# Mutations at an antibody interface with the NUDIX hydrolase YfcD

Target, bacterial NUDIX hydrolase YfcD: MDEIVGIVDEHNRVVGAVPRSEMRAKRLAHRSTYILVFNSQGQLYVQKRTPTKDVFPGYYDLATGGVVLAGESYERGAARELEEELGIRDVALTKLFEFYFEDEHNHVWGGVFTCVYDGELRLQEEEVESVILLTPDDTLRHAQTAPYTPDGLYVLRRYLGQVA

Starting antibody Fv, numbered sequentially along each chain: VH: QVQLVQSGAEVKKPGASVKVSCKASGYNFIFQLINWVRQAPGQGLEWMGEILLAPGIIYYDEKFQGRVTMTRDTSISTAYMELSRLRSDDTAVYYCAREDILLLDGLDYWGQGTTVTVSS VL: DIQMTQSPSFLSASVGDRVTITCRASQSVKDKLAWYQQKPEKAPKRLIYKASNLESGVPSRFSGSGSGTEFTLTISSLQPEDFATYYCQQYNGLPWTFGQGTKLEIK

Here is the predicted structure of the unmutated complex.
């Protein structure tokens, strides 16, 4: 799939739009969303990535999200990813913070959100194998014995320090 | 056994840059944050920032933003801190210290320190 | 930023004394508070984490208490090797911050 994604400069300013394949090939800086989805009891929806994902196959991912598309704000990208991956609609999103990371494949400006949702889920079968509900503390304990995406863990750490 | 070994002492002139290394061993690399803390002679501890070793997620204390660069080389389990445009008041011992992101227990292991002297 | 204020800044005491050092945070840090001991020309060594958990290998004469904004490090019977500077540090919110330190001298 060759979606058109937004690309950014070193200050997280949108400076262009390119096919996703070009963004990946040239390792262009882009925006991604990270959404911490809680139920009203304070449990986090933790998804397990399908074994067919090209990045971190079979890993647990405690933050729903994805690449922000061309012409899309962080907020609109976050809402779109919630609906696509989990079937979640019509929730209030609260933006918490931004962070930057890079590795051998990515230069990413992450936008982090939280929301509360108690409804039913509809999982995108190609990307989400299953979802479990864990408190933040139980999530960290589970991560000691099961593989979690490291950027998700960082997001959770920042959340736990910023929200009393 | 967790161990952090830092590069040796450095003497620099004002306006130069210094790059301190911190080699980590004995722990799971992907769950470790390396924090950088400095201590000027006769002074207290001053937190500079942190880097998650994989991926390279970085947070700098505002005081050092624009002069500090934290990097890592995952193939050799080494974190780096580079401070540019050095001034005499950057003379300090620079420490790396480990945080385990899964435990959230603060800084449990410290490197031995690297003395950086800035003099004309 | 969360400000950490230690008192006293300087303390002189005799071997065998009970010593108390306090640390105050400008806002709640829950139990995310550590205590460090630093001897001259050495790296800091963690004594206490999560406000009251004693690090393995640290003598039982050391203890920590408190939560929220008020914390205490206690040495129940001071020993000659306890001459050092002591720091509290919050790790609840970035940027992480240290107290200014308490220098403990043995008479």
């Amino acid at each position: 799939m060759d979606e058109i994604v937004g690309i950014v400069d070193e200050h997280n300013r949108v400076v262009g739009a390119v096919p996703r394949s070009e963004m990946r090939a040239k390792r262009l800086a882009h925006r991604s969303t990270y959404i911490l989805v809680f139920n009203s009891q304070g449990q986090l929806y933790v998804q397990k990535r399908t074994p067919t994902k090209d990045v971190f196959p079979g890993y647990y991912d405690l933050a729903t999200g994805g690449v922000v598309l061309a012409g899309e704000s962080y907020e609109r990208g976050a809402a779109r990813e919630l609906e696509e991956e989990l079937g979640i609609r019509d929730v209030a999103l609260t933006k918490l913070f931004e962070f930057y990371f890079e590795d051998e494949h990515n230069h990413v400006w992450g936008g982090v959100f939280t929301c509360v949702y108690d409804g039913e889920l509809r999982l995108q079968e190609e990307e989400v194998e299953s979802v479990i509900l864990l408190t933040p503390d139980d999530t960290l304990r589970h991560a000691q014995t099961a593989p979690y995406t490291p950027d998700g863990l960082y997001v959770l750490r920042r959340y736990l320090g910023q929200v009393a | 056994q967790v161990q952090l070994v830092q590069s040796g002492a450095e003497v620099k002139k004002p306006g130069a840059s210094v790059k301190v290394s911190c080699k980590a061993s004995g722990y799971n690399f992907i769950f470790q944050l390396i924090n950088w803390v400095r201590q000027a002679p006769g002074q207290g501890l001053e937190w500079m920032g942190e880097i998650l070793l994989a991926p390279g997620i970085i947070y700098y204390d505002e005081k050092f933003q624009g002069r500090v660069t934290m990097t890592r080389d995952t193939s050799i389990s080494t974190a780096y801190m580079e401070l540019s445009r050095l001034r005499s008041d950057d003379t300090a011992v620079y420490y790396c210290a480990r945080e385990d992101i899964l435990l959230l227990d603060g800084l449990d292991y410290w490197g031995q320190g690297t003395t950086v002297t800035v003099s004309s | 930023d969360i400000q950490m204020t230690q008192s006293p800044s300087f303390l002189s005491a005799s071997v065998g004394d009970r010593v108390t050092i306090t640390c105050r945070a400008s806002q709640s840090v829950k139990d995310k508070l550590a205590w460090y001991q630093q001897k001259p020309e050495k790296a800091p060594k963690r004594l206490i984490y999560k406000a009251s958990n004693l690090e393995s290998g640290v003598p039982s004469r050391f203890s920590g208490s408190g939560s929220g904004t008020e914390f205490t490090l206690t040495i129940s019977s001071l020993q000659p090797e306890d001459f050092a500077t002591y720091y509290c540090q919050q790790y609840n919110g970035l940027p992480w911050t240290f107290g200014q330190g308490t220098k403990l001298e043995i008479k």

Every interface described here was generated by a model, and every effect on binding was predicted from those structures rather than measured.

## The VH loops around target P150 to R157

The first candidate, VH I101->F in CDR-H3, was predicted to destabilize the complex severely, so the starting design remained the baseline. The phenylalanine lay against target L153, Y154 and R157, as the isoleucine had, but other side chains lost their packing: VH F31 with target L153, VH E99 with target R157, and VH L104 with target L140. The larger ring may have held these neighbours away from the target helices.

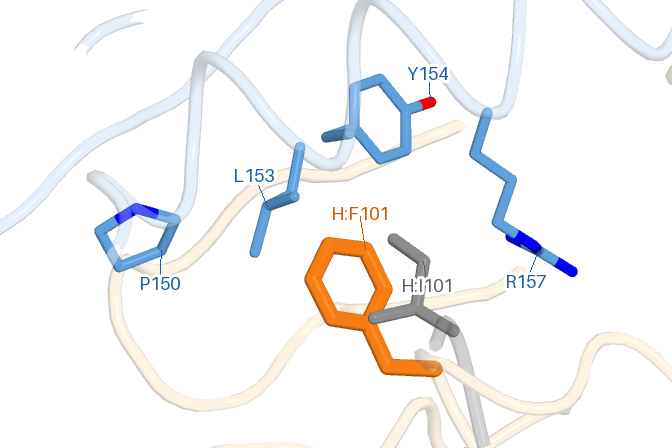
VH I101->F beside target P150, L153, Y154 and R157, with the old side chain in gray, the new one in orange and target residues in blue. In every panel, a dashed line is a polar contact in that particular model; the text follows the consensus of the predictions, so the two can differ.

With VH L52->Y in CDR-H2, predicted binding was improved, and this candidate became the baseline. The leucine had rested on target Y154, whereas the tyrosine reached both Y154 and P150. Aromatic rings often sit well against proline, which may have helped in this setting. Other contacts moved too. VL K30 gained a hydrogen bond to the backbone of target A164, VH P55 left target F101, and VH G56 and R72 lost their hydrogen bonds to the backbone of target E102.

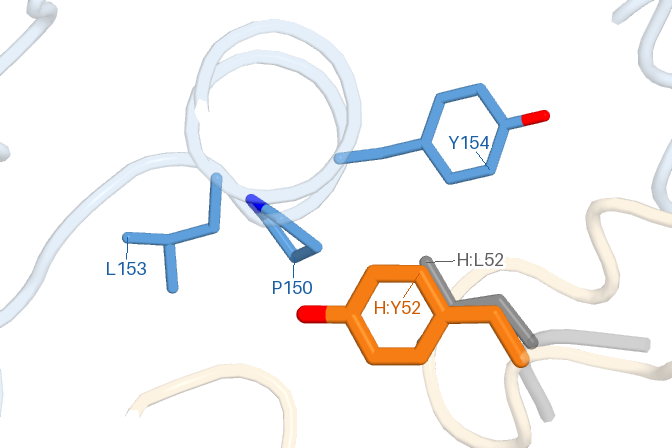
VH L52->Y with target P150, L153 and Y154.

VH F31->L in CDR-H1 left predicted binding essentially unchanged and was not kept. The phenylalanine had leaned on target L153, which the smaller leucine only grazed. Meanwhile VH Y52 gained a hydrogen bond to the backbone of target P150, and VH I57 lost contact with target D151. Either the ring contributed little or these changes offset one another.

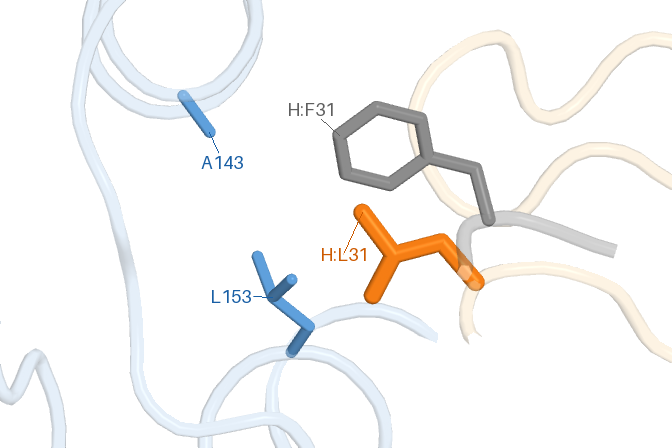
VH F31->L near target A143 and L153.

The mutation VH I101->R was predicted to impair binding greatly and was discarded. The isoleucine had nestled among target L153, Y154 and R157, but the arginine variant could not be placed reliably, so its contacts were unknown. A plausible cause was the cost of putting a long, positive side chain against a largely nonpolar patch and beside the like charge of target R157.

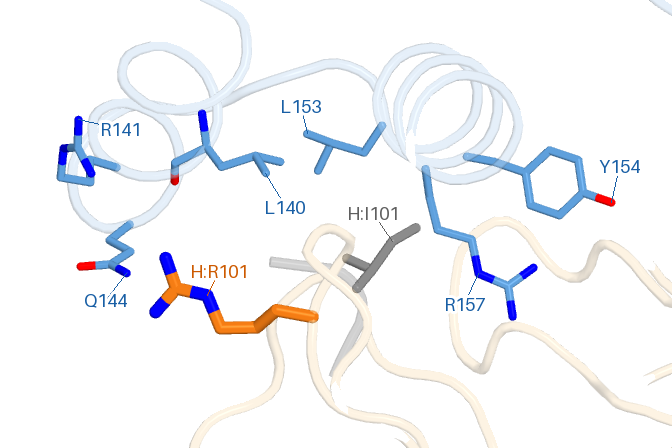
VH I101->R, laid onto the baseline pose, with target L140, R141, Q144, L153, Y154 and R157.

For VH A54->G in CDR-H2, predicted binding was about the same, and the baseline stood. The alanine had only brushed target P150, and the glycine made no consistent contact. VH F31 and Y52 picked up interactions with target P150, while contacts with target Q144, D151 and A164 were lost elsewhere. The methyl group appeared to matter little.

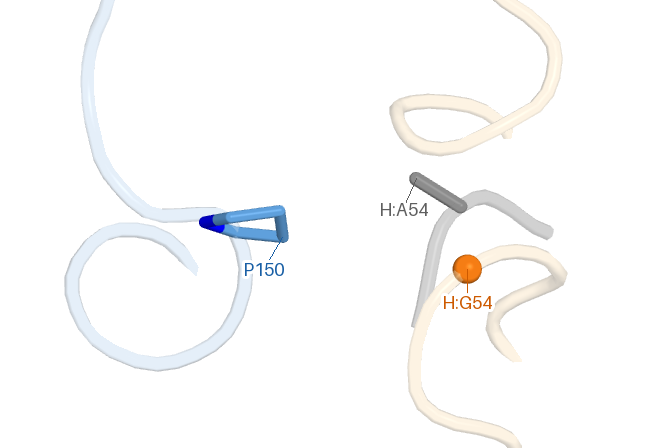
VH A54->G next to target P150.

VH I57->Y, also in CDR-H2, sharply reduced predicted binding and was dropped. Both side chains touched target F99, F101, D151 and Y154, where a strand meets a helix. Elsewhere, VL K30 merely moved a hydrogen bond from the backbone of target A164 to that of V163. These contacts did not explain so large a loss, although the site may suit a compact aliphatic group better than a long ring with a polar tip.

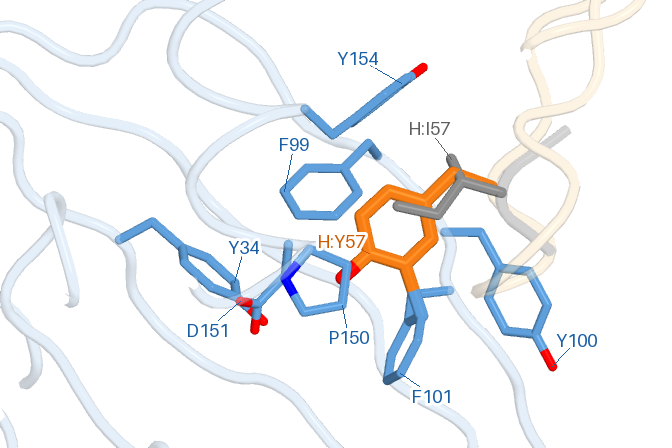
VH I57->Y among target Y34, F99, Y100, F101, P150, D151 and Y154.

## CDR-H2, CDR-L3 and the target's C-terminal region

The next candidate combined VH P55->M in CDR-H2 with VL N92->K in CDR-L3. The pair was predicted to stabilize the complex, and both mutations entered the baseline. Where the proline had touched only target P150, the longer, flexible methionine also reached target F101 and D151. The asparagine had scarcely met target G161 and Q162, whereas the lysine hydrogen-bonded to the backbone of both and lay against G161. VH Y52 also gained a hydrogen bond to the backbone of target P150, while VH I57 lost contact with target D151. Because the mutations came together, neither could be credited alone.

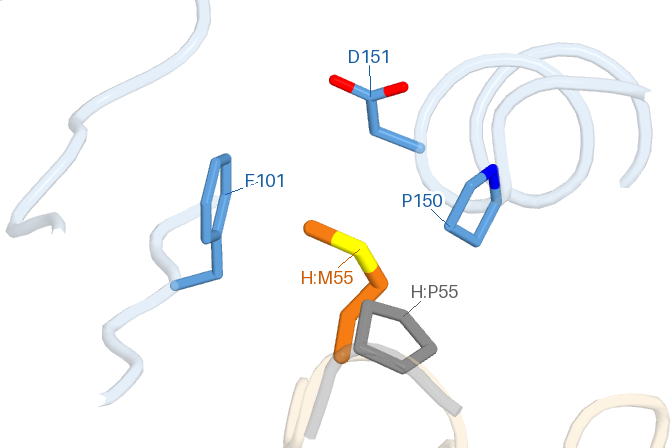
VH P55->M with target F101, P150 and D151.

VL K92->W was predicted to improve binding and was carried forward. In place of the lysine's hydrogen bonds, the tryptophan covered target G161 and Q162 and formed a main-chain hydrogen bond with the backbone of Q162. The gain came even though VL K30 lost its hold on target A164. Glycine leaves the backbone exposed, and a flat ring may have fitted that surface better than a flexible, charged chain.

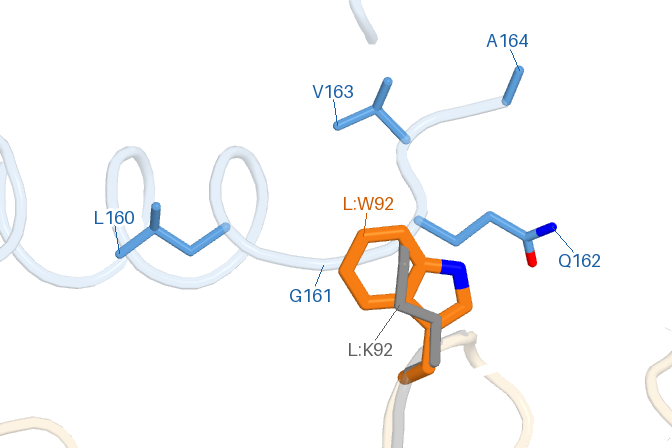
VL K92->W alongside target L160, G161, Q162, V163 and A164.

Predicted binding was effectively unchanged by VL W96->S in CDR-L3, which was not adopted. The tryptophan had made only glancing contact with target R157, and the serine had no lasting partner on the target. The surroundings rearranged: VH E50 switched its salt bridge from target R157 to R158, VH L33 came away from target R157, and the backbone of VL Y91 formed a hydrogen bond to that arginine. VL W92 also reached target L160. The new interactions may have compensated for the lost ones.

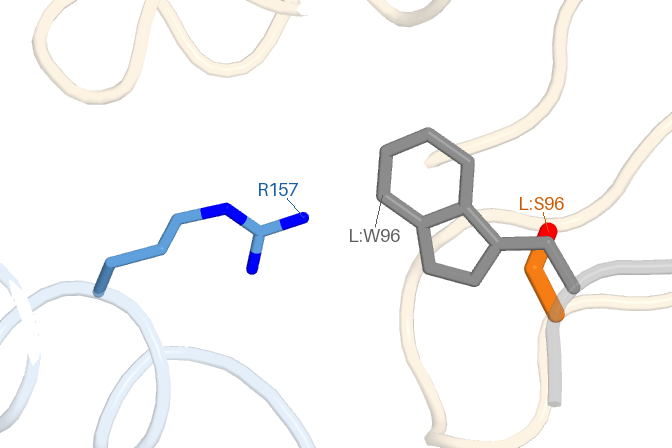
VL W96->S near target R157.

VL W92->Y was predicted neither to stabilize nor to destabilize the complex appreciably, so tryptophan stayed. The tyrosine reproduced the packing against target G161 and Q162 and the main-chain hydrogen bond, although VH L104 lost touch with target L160. This suggested that either aromatic ring could serve here.

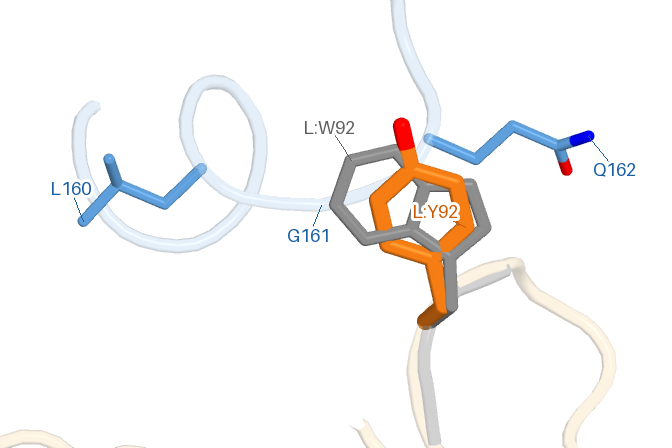
VL W92->Y beside target L160, G161 and Q162.

## CDR-H3 and CDR-H2 against the target helices

Applied to the current baseline, VH I101->F was predicted to impair binding heavily and was rejected. The ring kept the isoleucine's partners, target L153, Y154 and R157, but the antibody shifted on the target. Target R157 lost its salt bridge to VH E50 and its contact with VH L33, and VH Y52 no longer rested on target P150. New hydrogen bonds to the backbone of target E102 and a contact with target A164 evidently did not make up for this. In both backgrounds, the extra bulk seemed to disrupt the surrounding interface.

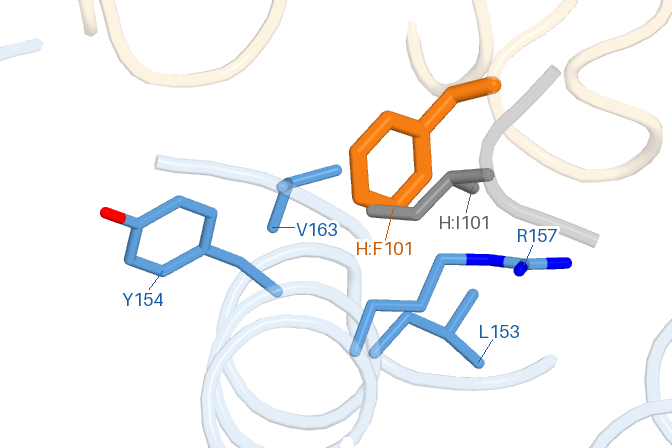
VH I101->F with target L153, Y154, R157 and V163.

The reversion VH Y52->L left predicted binding about the same, and the baseline retained tyrosine. The leucine still touched target P150 but gave up the hydrogen bond to its backbone and the contact with target Y154. In exchange, VH L33 settled against target Y154, VH E50 hydrogen-bonded to it, and VH G56 regained its main-chain bond with target E102. The tyrosine's earlier advantage thus appeared to depend on context, with neighbours now able to fill in.

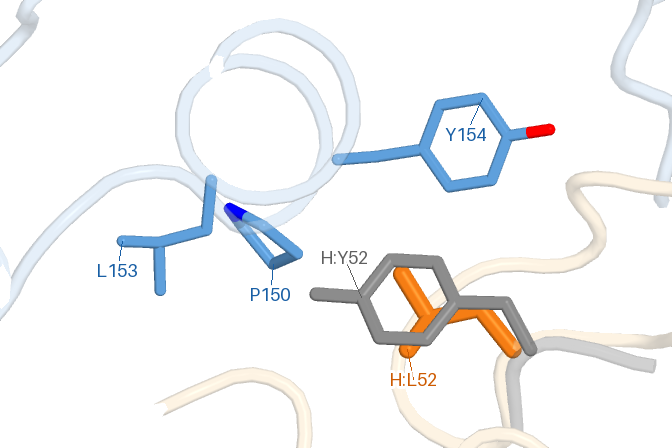
VH Y52->L beside target P150, L153 and Y154.

With VH M55->L, predicted binding showed no clear change, and methionine was retained. The leucine met the same target residues, F101, P150 and D151. A nonpolar side chain of about this size seemed sufficient, with no special role for the sulfur.

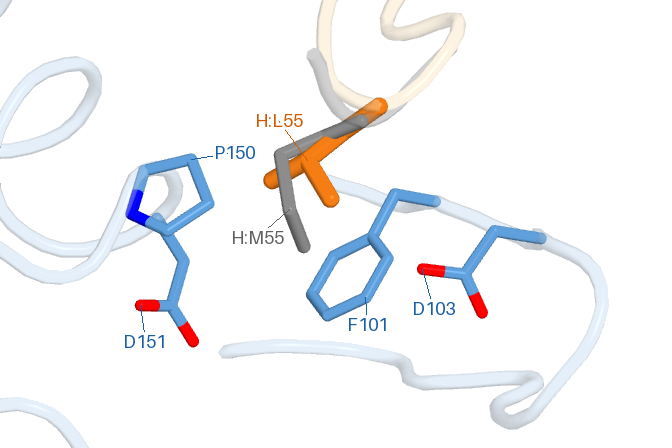
VH M55->L near target F101, D103, P150 and D151.

VH L104->I in CDR-H3 was predicted to leave the complex about as stable and was not taken up. Both isomers contacted target L140, R157 and L160, suggesting that this site tolerated a change in branching.

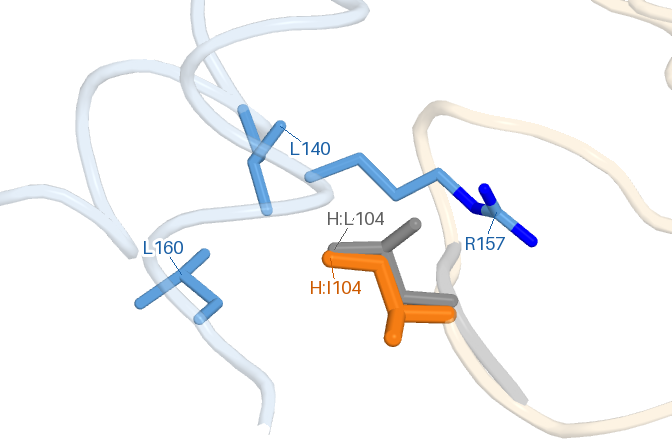
VH L104->I with target L140, R157 and L160.

## The interface as a whole

The best design carried VH L52->Y, VH P55->M and VL N92->W, and its predicted binding was greatly improved over the start.

Its sequence: VH: QVQLVQSGAEVKKPGASVKVSCKASGYNFIFQLINWVRQAPGQGLEWMGEIYLAMGIIYYDEKFQGRVTMTRDTSISTAYMELSRLRSDDTAVYYCAREDILLLDGLDYWGQGTTVTVSS VL: DIQMTQSPSFLSASVGDRVTITCRASQSVKDKLAWYQQKPEKAPKRLIYKASNLESGVPSRFSGSGSGTEFTLTISSLQPEDFATYYCQQYWGLPWTFGQGTKLEIK

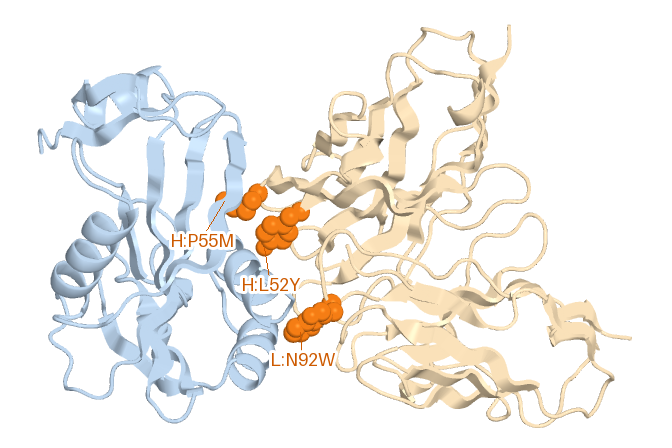
The whole final complex, with the target in pale blue, the antibody in pale orange and side chains that differ from the start as orange spheres.

The confidently modelled interface centred on the target helix from P150 to L160. VH E50 and E99 formed salt bridges with target R157, while VH L33, I101 and L104 packed around it. The acidic pair was never mutated, so its importance was inferred from contacts alone.

The predictions favored compact aliphatic side chains at VH 101, against target L153, Y154 and R157, and at VH 57, against target F99, F101 and Y154. They also favored tryptophan or tyrosine at VL 92, over target G161 and Q162. Near target P150, methionine and leucine served similarly at VH 55, and tyrosine at VH 52 was helpful or neutral depending on the background. VH 31, 54 and 104 and VL 96 tolerated the substitutions tried. The changes to avoid were those that put bulk or positive charge in place of the central isoleucines: phenylalanine or arginine at VH 101, and tyrosine at VH 57.